Engineer: How does an antibody grip a site that mixes greasy helical side chains with acidic residues and exposed backbone? That is the problem posed by this DUF3572 family protein from Martelella.

The target sequence is: MQHFQKETEKTAPDEDLAIAILVWLSNEPDMLNRFCALSGVEAGQLRALTEDPGFERAMIGFIAGHEPTLMAFCNDNGIAPETISRAWQKLEYGEGSGR

The starting antibody Fv is: VH: QVQLQESGPGLVAPSQSLSITCTVSGFSLTDYVMNWVRQPPGKGLEWLGMITIFDIALYNSALKSRLSISKDNSKSQVFLKMNSLHTDDTARYYCARRDKQNAIYWGQGTTVTVSS VL: DIVLTQSPASLSASVGETVTITCRASGNVDLNLAWYQQKQGKSPQLLVYYISKLADGVPSRFSGSGSGTQYSLKINSLQPDDFGSYYCQHTLYKLTFGGGTKLEIK

Structure prediction before any mutation:
Amino acid sequence: MQHFQKETEKTAPDEDLAIAILVWLSNEPDMLNRFCALSGVEAGQLRALTEDPGFERAMIGFIAGHEPTLMAFCNDNGIAPETISRAWQKLEYGEGSGR
Amino acid sequence: QVQLQESGPGLVAPSQSLSITCTVSGFSLTDYVMNWVRQPPGKGLEWLGMITIFDIALYNSALKSRLSISKDNSKSQVFLKMNSLHTDDTARYYCARRDKQNAIYWGQGTTVTVSS
Amino acid sequence: DIVLTQSPASLSASVGETVTITCRASGNVDLNLAWYQQKQGKSPQLLVYYISKLADGVPSRFSGSGSGTQYSLKINSLQPDDFGSYYCQHTLYKLTFGGGTKLEIK
Repeated sequence: MQHFQKETEKTAPDEDLAIAILVWLSNEPDMLNRFCALSGVEAGQLRALTEDPGFERAMIGFIAGHEPTLMAFCNDNGIAPETISRAWQKLEYGEGSGR
Repeated sequence: QVQLQESGPGLVAPSQSLSITCTVSGFSLTDYVMNWVRQPPGKGLEWLGMITIFDIALYNSALKSRLSISKDNSKSQVFLKMNSLHTDDTARYYCARRDKQNAIYWGQGTTVTVSS
Repeated sequence: DIVLTQSPASLSASVGETVTITCRASGNVDLNLAWYQQKQGKSPQLLVYYISKLADGVPSRFSGSGSGTQYSLKINSLQPDDFGSYYCQHTLYKLTFGGGTKLEIK
């Protein structure tokens, strides 16, 4: 018996947010260094990361996982912190888990 | 002193390609995202795309098939190329630096006329 | 994508008057709504960022306000140097501009 075959779909808002974080890191050398240290991704590999299925999770998770980083990003970009929390909750608990 | 100076061809025929160079001074292209924006005569502003410090170019989706953005950090230059020009591509073309708090620092712009 | 709709498209006013220009957003822009002034033949210059914060060197007779989807730029005591075009702007990474408002001095 088959009800749905539709897999989890990425939404444009989560991809746009991940790109905004990448753009923010361009002006934040200390944060870029911290991202690279935590993720194991070198700065020269960031182009390849943008094409990786895990790109949104890597960017949004970096921001959401550390409150001072979250507040710095949100203040610098005029973004409400709950916009990040909502996107992160979706990536952790919703879209890919089948609920 | 921060300066952005666009240099382009002035007049270009339809179906040809447009190349514009933005030469910057007072800062390093290794530290800032750079944007391209155009303004047709008497009309509003249209974002064309950007290039990050990671050499990742992002484009206006409606124009992506005709656009190429690149840069040379050692020469302090950002490049815009647009193929298959139409008369509708007549505009003033700006390079612009993305600053903190999403502020935009604009160059003076260069006018390109697409005409036979 | 966010669409910004400005009104009016053009406006005439006298020196000393107060004018208000509006910008409607098609969706949530959080705090990231800015205003730019463009004088004839010049590049745009930042007036207001984060809805209501004045850029350095901008006179206090300029003020921005708004919430939700409705935003305004107010210019008190209009000066001769204030004529030109005004644009609202939003960005997450793409730059999105309103259609502009041309302010002419009577």

Analyst: It has to cover the nonpolar surface while giving buried polar groups hydrogen-bond partners. Every structure and binding effect here is computed, not measured. Numbering runs sequentially along each chain, and each variant is compared with the baseline, the best design so far.

Engineer: Is heavy-chain T52L predicted to harm or help the complex?

Analyst: It is predicted to help. In CDR-H2, Thr52 only grazes target Val23 and Ser26, whereas leucine rests against Leu22 and Val23. A larger nonpolar side chain probably covers this greasy helix face better. Heavy-chain Ile56 also reaches target Leu46, though light-chain Tyr93 loses its hydrogen bond to target Asp16. Leu52 joins the baseline.

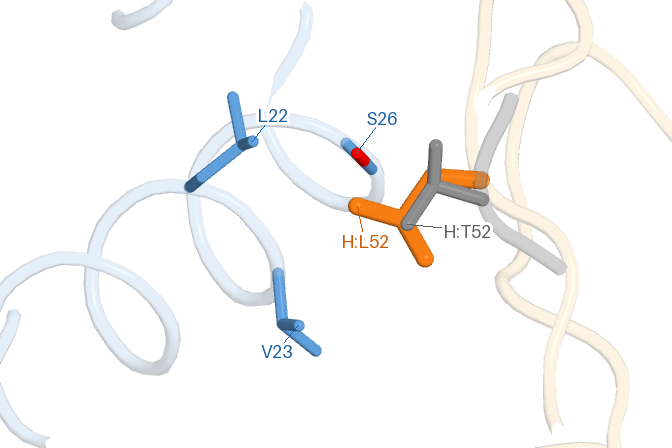
Heavy-chain T52L beside target Leu22, Val23 and Ser26, with the old side chain gray, the new one orange and target residues blue. Here and below, any dashes link polar atoms that lie close in one sampled model; only those that persist from model to model count as bonds in the text.

Engineer: Does heavy-chain L52Y/light-chain Y50R improve the predicted affinity?

Analyst: No, it drops sharply, so the baseline stands. Tyr52 keeps the leucine's contacts, but heavy-chain Met50 and Arg98 lose target Val23. In CDR-L2, Tyr50 lies against target Asn77 and Gly78 and hydrogen-bonds to the backbone from Asn75 to Gly78; arginine keeps only the bonds to Asn75 and Asp76. A flat ring may suit that stretch better, but either replacement could be responsible.

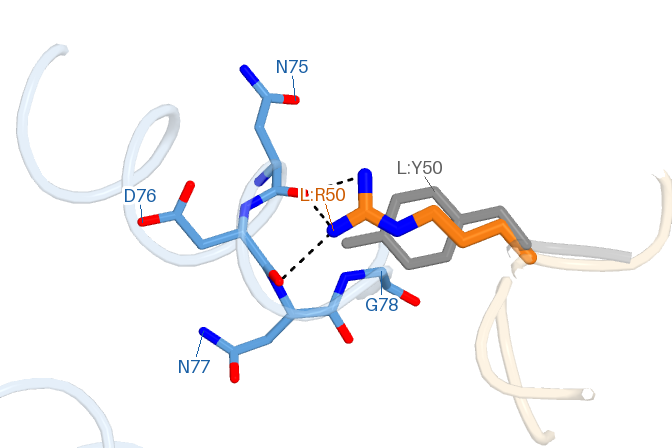
Light-chain Y50R beside target Asn75, Asp76, Asn77 and Gly78.

Engineer: What binding outcome is expected for light-chain L92G?

Analyst: Binding is likely much impaired, and Leu92 stays. From CDR-L3, it touches target Asp16, Leu17, Ala20 and Ile79, bridging a helix and a loop. The glycine variant cannot be placed reliably on the target, plausibly because it removes that nonpolar bridge and loosens the CDR.

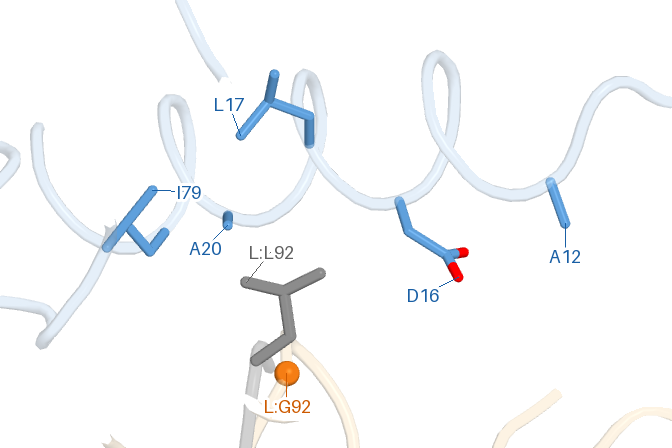
Light-chain L92G amid target Asp16, Leu17, Ala20 and Ile79.

Engineer: How does heavy-chain L58F alter recognition of the target?

Analyst: Predicted recognition improves. Leu58 in CDR-H2 hardly reaches target Ile19, while phenylalanine settles against it. The broader ring seems to close a gap over the nonpolar helix face, and Phe58 is carried forward.

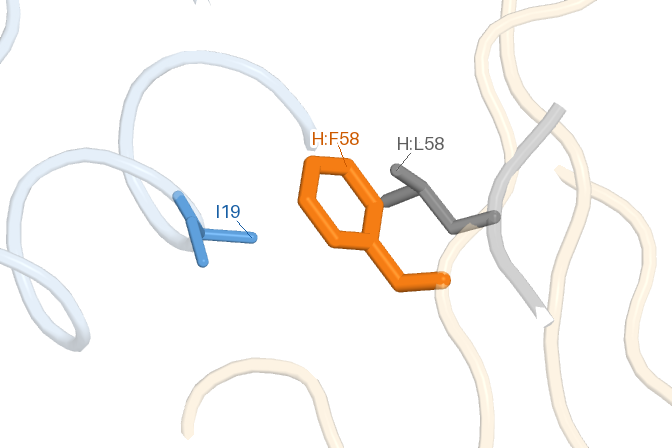
Heavy-chain L58F beside target Ile19.

Engineer: Is heavy-chain L52T/light-chain Y93R better, worse or a tie?

Analyst: Far worse in the prediction, so neither is kept. No dependable model of the complex emerges. The pair gives up the leucine that covers target Leu22 and Val23, and the CDR-L3 tyrosine that lies on Asp16 and Ile19. Arginine might seem a natural partner for Asp16, but nothing here supports that, and its own effect is not isolated.

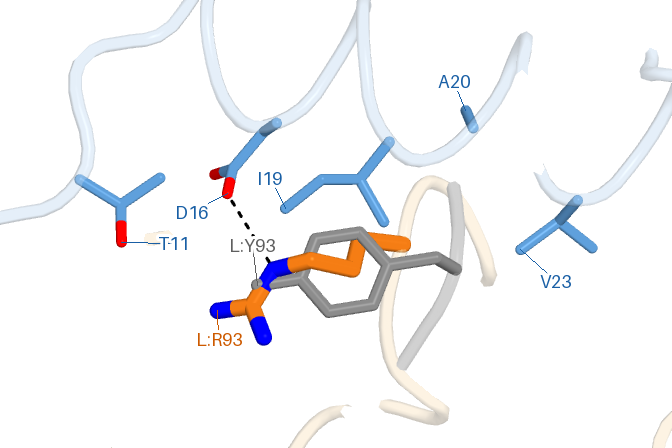
Light-chain Y93R near target Asp16, Ile19, Ala20 and Val23.

Engineer: Does heavy-chain F54M help or harm?

Analyst: Neither; it is predicted to be roughly neutral, and Phe54 stays. At this stage that CDR-H2 residue touches target Ala43 and Leu46, and its backbone hydrogen-bonds to Arg47. Methionine touches Ser26 instead. Heavy-chain Phe58 gains target Leu22, while heavy-chain Lys100 loses a salt bridge to target Glu28 and light-chain Tyr50 loses some contact. The gains and losses may offset each other.

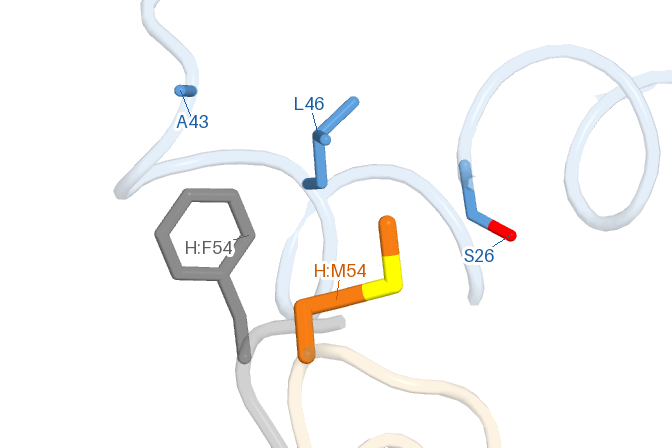
Heavy-chain F54M near target Ser26, Ala43 and Leu46.

Engineer: Does affinity rise with heavy-chain I53T/light-chain D30E?

Analyst: Yes, predicted affinity improves, and both enter the baseline. In CDR-H2, Thr53 keeps isoleucine's contact with target Ser26 and adds a hydrogen bond to its backbone. In CDR-L1, the longer Glu30 preserves aspartate's hydrogen bonds to target Thr83 and the Ala80 backbone, and lies against Ile79 and Thr83 instead of Ile79 and Ala80. Heavy-chain Phe54 also trades target Ala43 and Arg47 for Leu22, Ser26 and Leu32. Neither replacement can take the credit alone.

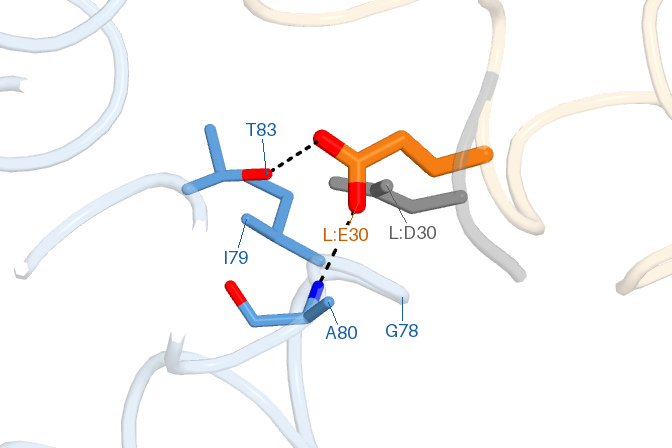
Light-chain D30E beside target Ile79, Ala80 and Thr83.

Engineer: What is the expected outcome of heavy-chain T53P?

Analyst: Binding is likely comparable, so Thr53 remains. Proline still touches target Ser26 but has no hydroxyl to bond with its backbone. That hydrogen bond therefore looks dispensable, unless proline compensates by stiffening the loop.

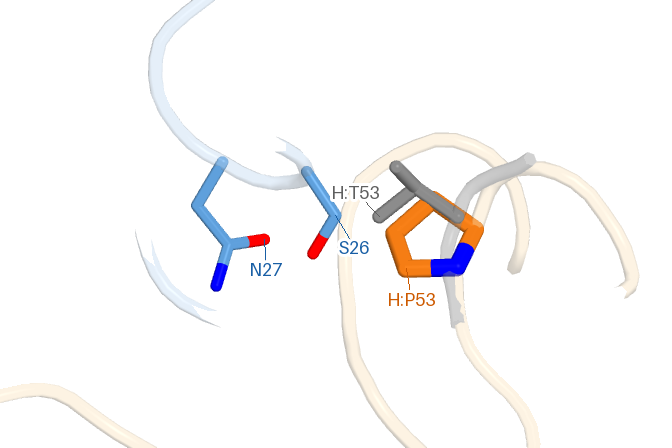
Heavy-chain T53P beside target Ser26 and Asn27.

Engineer: What does light-chain N32Q/S52D do to recognition?

Analyst: Predicted recognition is essentially unchanged, and so is the baseline. In CDR-L1, Gln32 keeps asparagine's hydrogen bond to the target Asn77 backbone and adds contact with that residue. Position 52 in CDR-L2 has no lasting target contact as serine or aspartate. Elsewhere, heavy-chain Asn102 gains a hydrogen bond to target Asn77, while heavy-chain Arg98 loses target Val23.

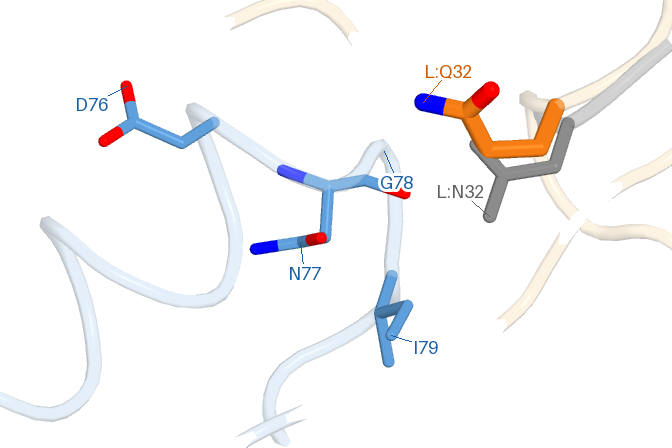
Light-chain N32Q near target Asp76, Asn77, Gly78 and Ile79.

Engineer: How would you tag heavy-chain M50R/F54L: better, worse or tie?

Analyst: Predicted to be much worse, and both are dropped. In the baseline, CDR-H2 Met50 covers target Val23, and Phe54 sits among Leu22, Ser26, Leu32 and Leu46. The variant has no trustworthy bound arrangement. A charge against Val23 could be costly, and leucine may underfill the ring's space, but the two effects cannot be separated.

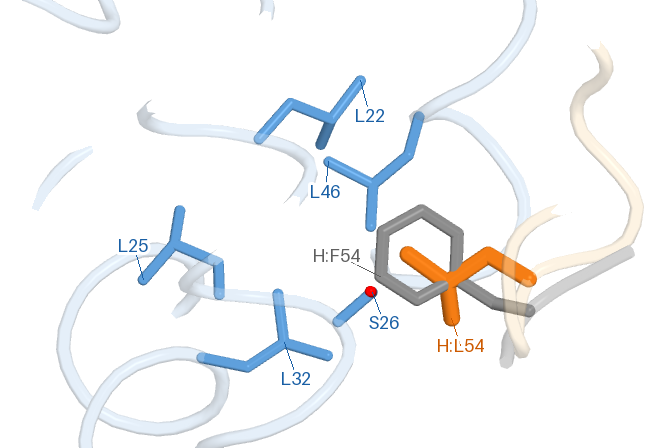
Heavy-chain F54L among target Leu22, Ser26, Leu32 and Leu46.

Engineer: Is light-chain N32Q alone harmful or helpful?

Analyst: Neither, by the prediction, so Asn32 stays. Glutamine again holds the hydrogen bond to the target Asn77 backbone, and now touches both Asn77 and Gly78. Either amide apparently serves, and the added contact brings no clear benefit.

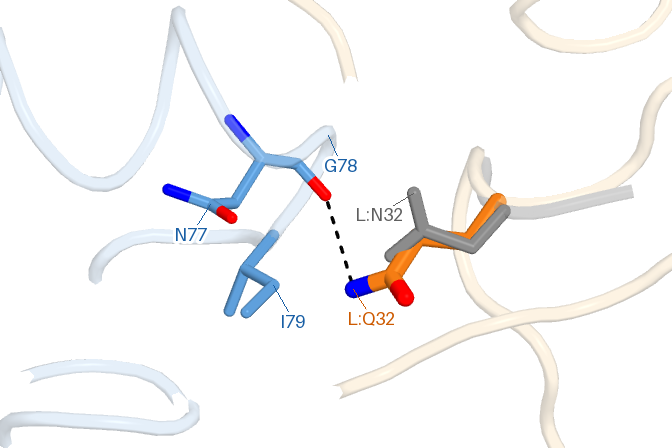
Light-chain N32Q beside target Asn77, Gly78 and Ile79.

Engineer: Does light-chain N28L/L31Y improve affinity?

Analyst: No, predicted affinity is steady, and neither is adopted. In CDR-L1, Asn28 only brushes target Glu9 and Lys10, and leucine only brushes Lys10. Tyr31, like Leu31, touches target Gly78 and forms a backbone-to-backbone hydrogen bond with it, which needs no particular side chain.

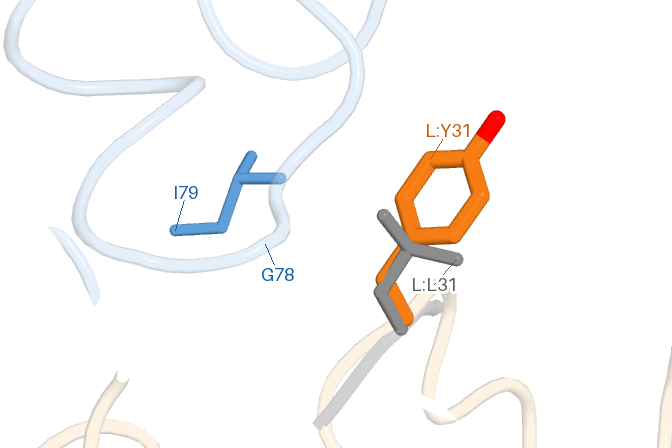
Light-chain L31Y beside target Gly78 and Ile79.

Engineer: What should we expect from light-chain L31K?

Analyst: Likely comparable binding, so Leu31 is retained. Lysine keeps the same contact and backbone bond with target Gly78. With aliphatic, aromatic and charged residues all accommodated, this position seems to work mainly through its backbone.

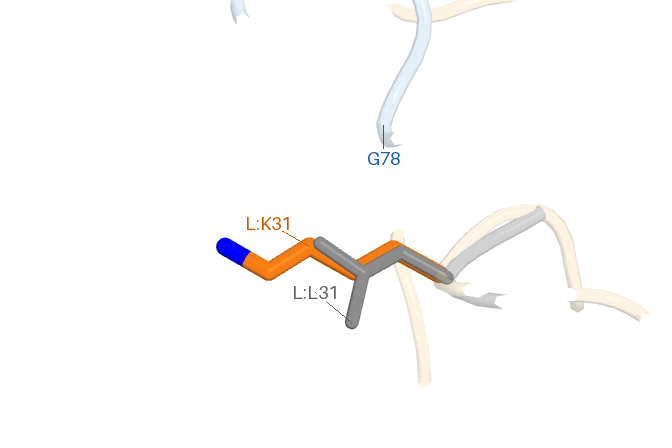
Light-chain L31K beside target Gly78.

Engineer: How does light-chain E30V affect recognition?

Analyst: Predicted recognition worsens greatly, and Glu30 stays. Valine loses the hydrogen bonds to target Ala80 and Thr83 and holds no steady contact, even with Ile79. Light-chain Leu31 and Asn32 also lose their bonds to target Gly78 and Asn77, and light-chain Tyr93 regaining its bond to target Asp16 does not compensate. The carboxylate, which aspartate also supplies, appears to anchor this stretch of CDR-L1.

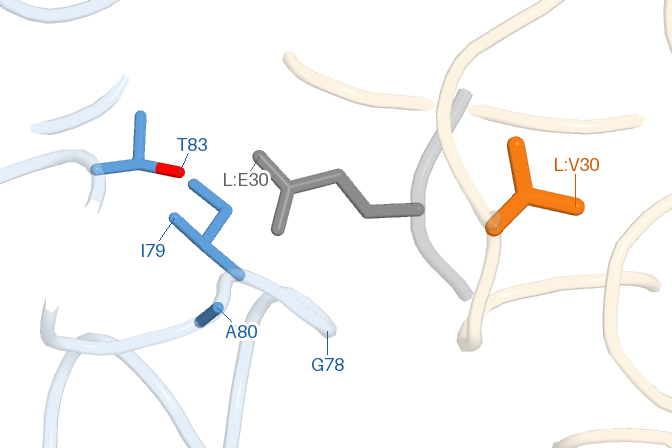
Light-chain E30V near target Gly78, Ile79, Ala80 and Thr83.

Engineer: Is heavy-chain I56V better, worse or a tie?

Analyst: A predicted tie, leaving Ile56 in place. In CDR-H2, isoleucine touches target Leu46 and Arg47, while the shorter valine reaches only Arg47. Its contact with Leu46 seems to contribute little.

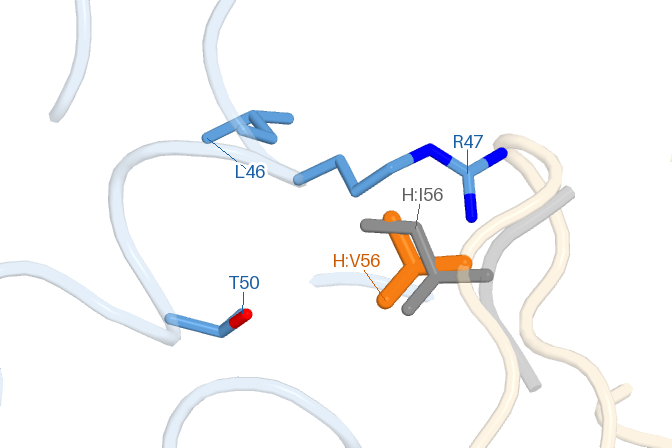
Heavy-chain I56V near target Leu46, Arg47 and Thr50.

Engineer: Which design comes out best overall?

Analyst: The one carrying heavy-chain T52L/I53T/L58F and light-chain D30E. It is predicted to bind far better than the start, with a confidently modelled interface.

Its sequence is: VH: QVQLQESGPGLVAPSQSLSITCTVSGFSLTDYVMNWVRQPPGKGLEWLGMILTFDIAFYNSALKSRLSISKDNSKSQVFLKMNSLHTDDTARYYCARRDKQNAIYWGQGTTVTVSS VL: DIVLTQSPASLSASVGETVTITCRASGNVELNLAWYQQKQGKSPQLLVYYISKLADGVPSRFSGSGSGTQYSLKINSLQPDDFGSYYCQHTLYKLTFGGGTKLEIK

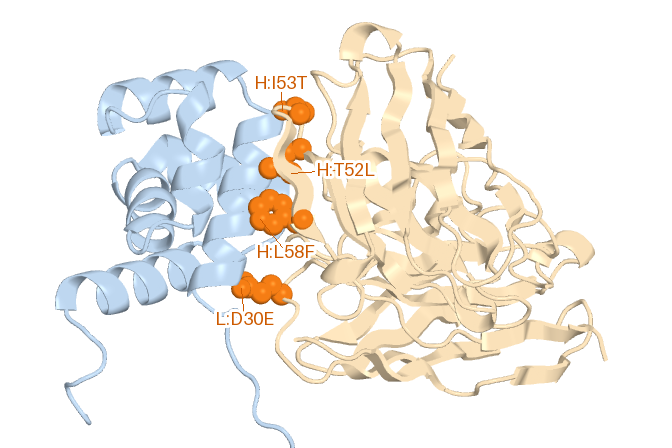
The whole final complex, with the target pale blue, the binder pale orange and side chains that differ from the start as orange spheres.

Engineer: What does this target want from a binder?

Analyst: The predictions favor substantial nonpolar side chains over its helical surface: heavy-chain Leu52 and Phe58 against target Ile19, Leu22 and Val23, and light-chain Leu92 between target Leu17, Ala20 and Ile79. Heavy-chain Met50 and Phe54 and light-chain Tyr93 extend that cover, although methionine is tolerated at heavy-chain 54.

Along target Asn75 to Thr83, they favor hydrogen-bond partners: a carboxylate at light-chain 30, an amide at 32 and the backbone of 31, with light-chain Tyr50 alongside. There is some latitude at heavy-chain 53 and 56 and light-chain 28, 31 and 52.

They argue against stripping the side chain from light-chain 92 or trading the acid at light-chain 30 for valine. Arginine at heavy-chain 50 or light-chain 50 or 93 also warrants caution, though each appears only with a second replacement.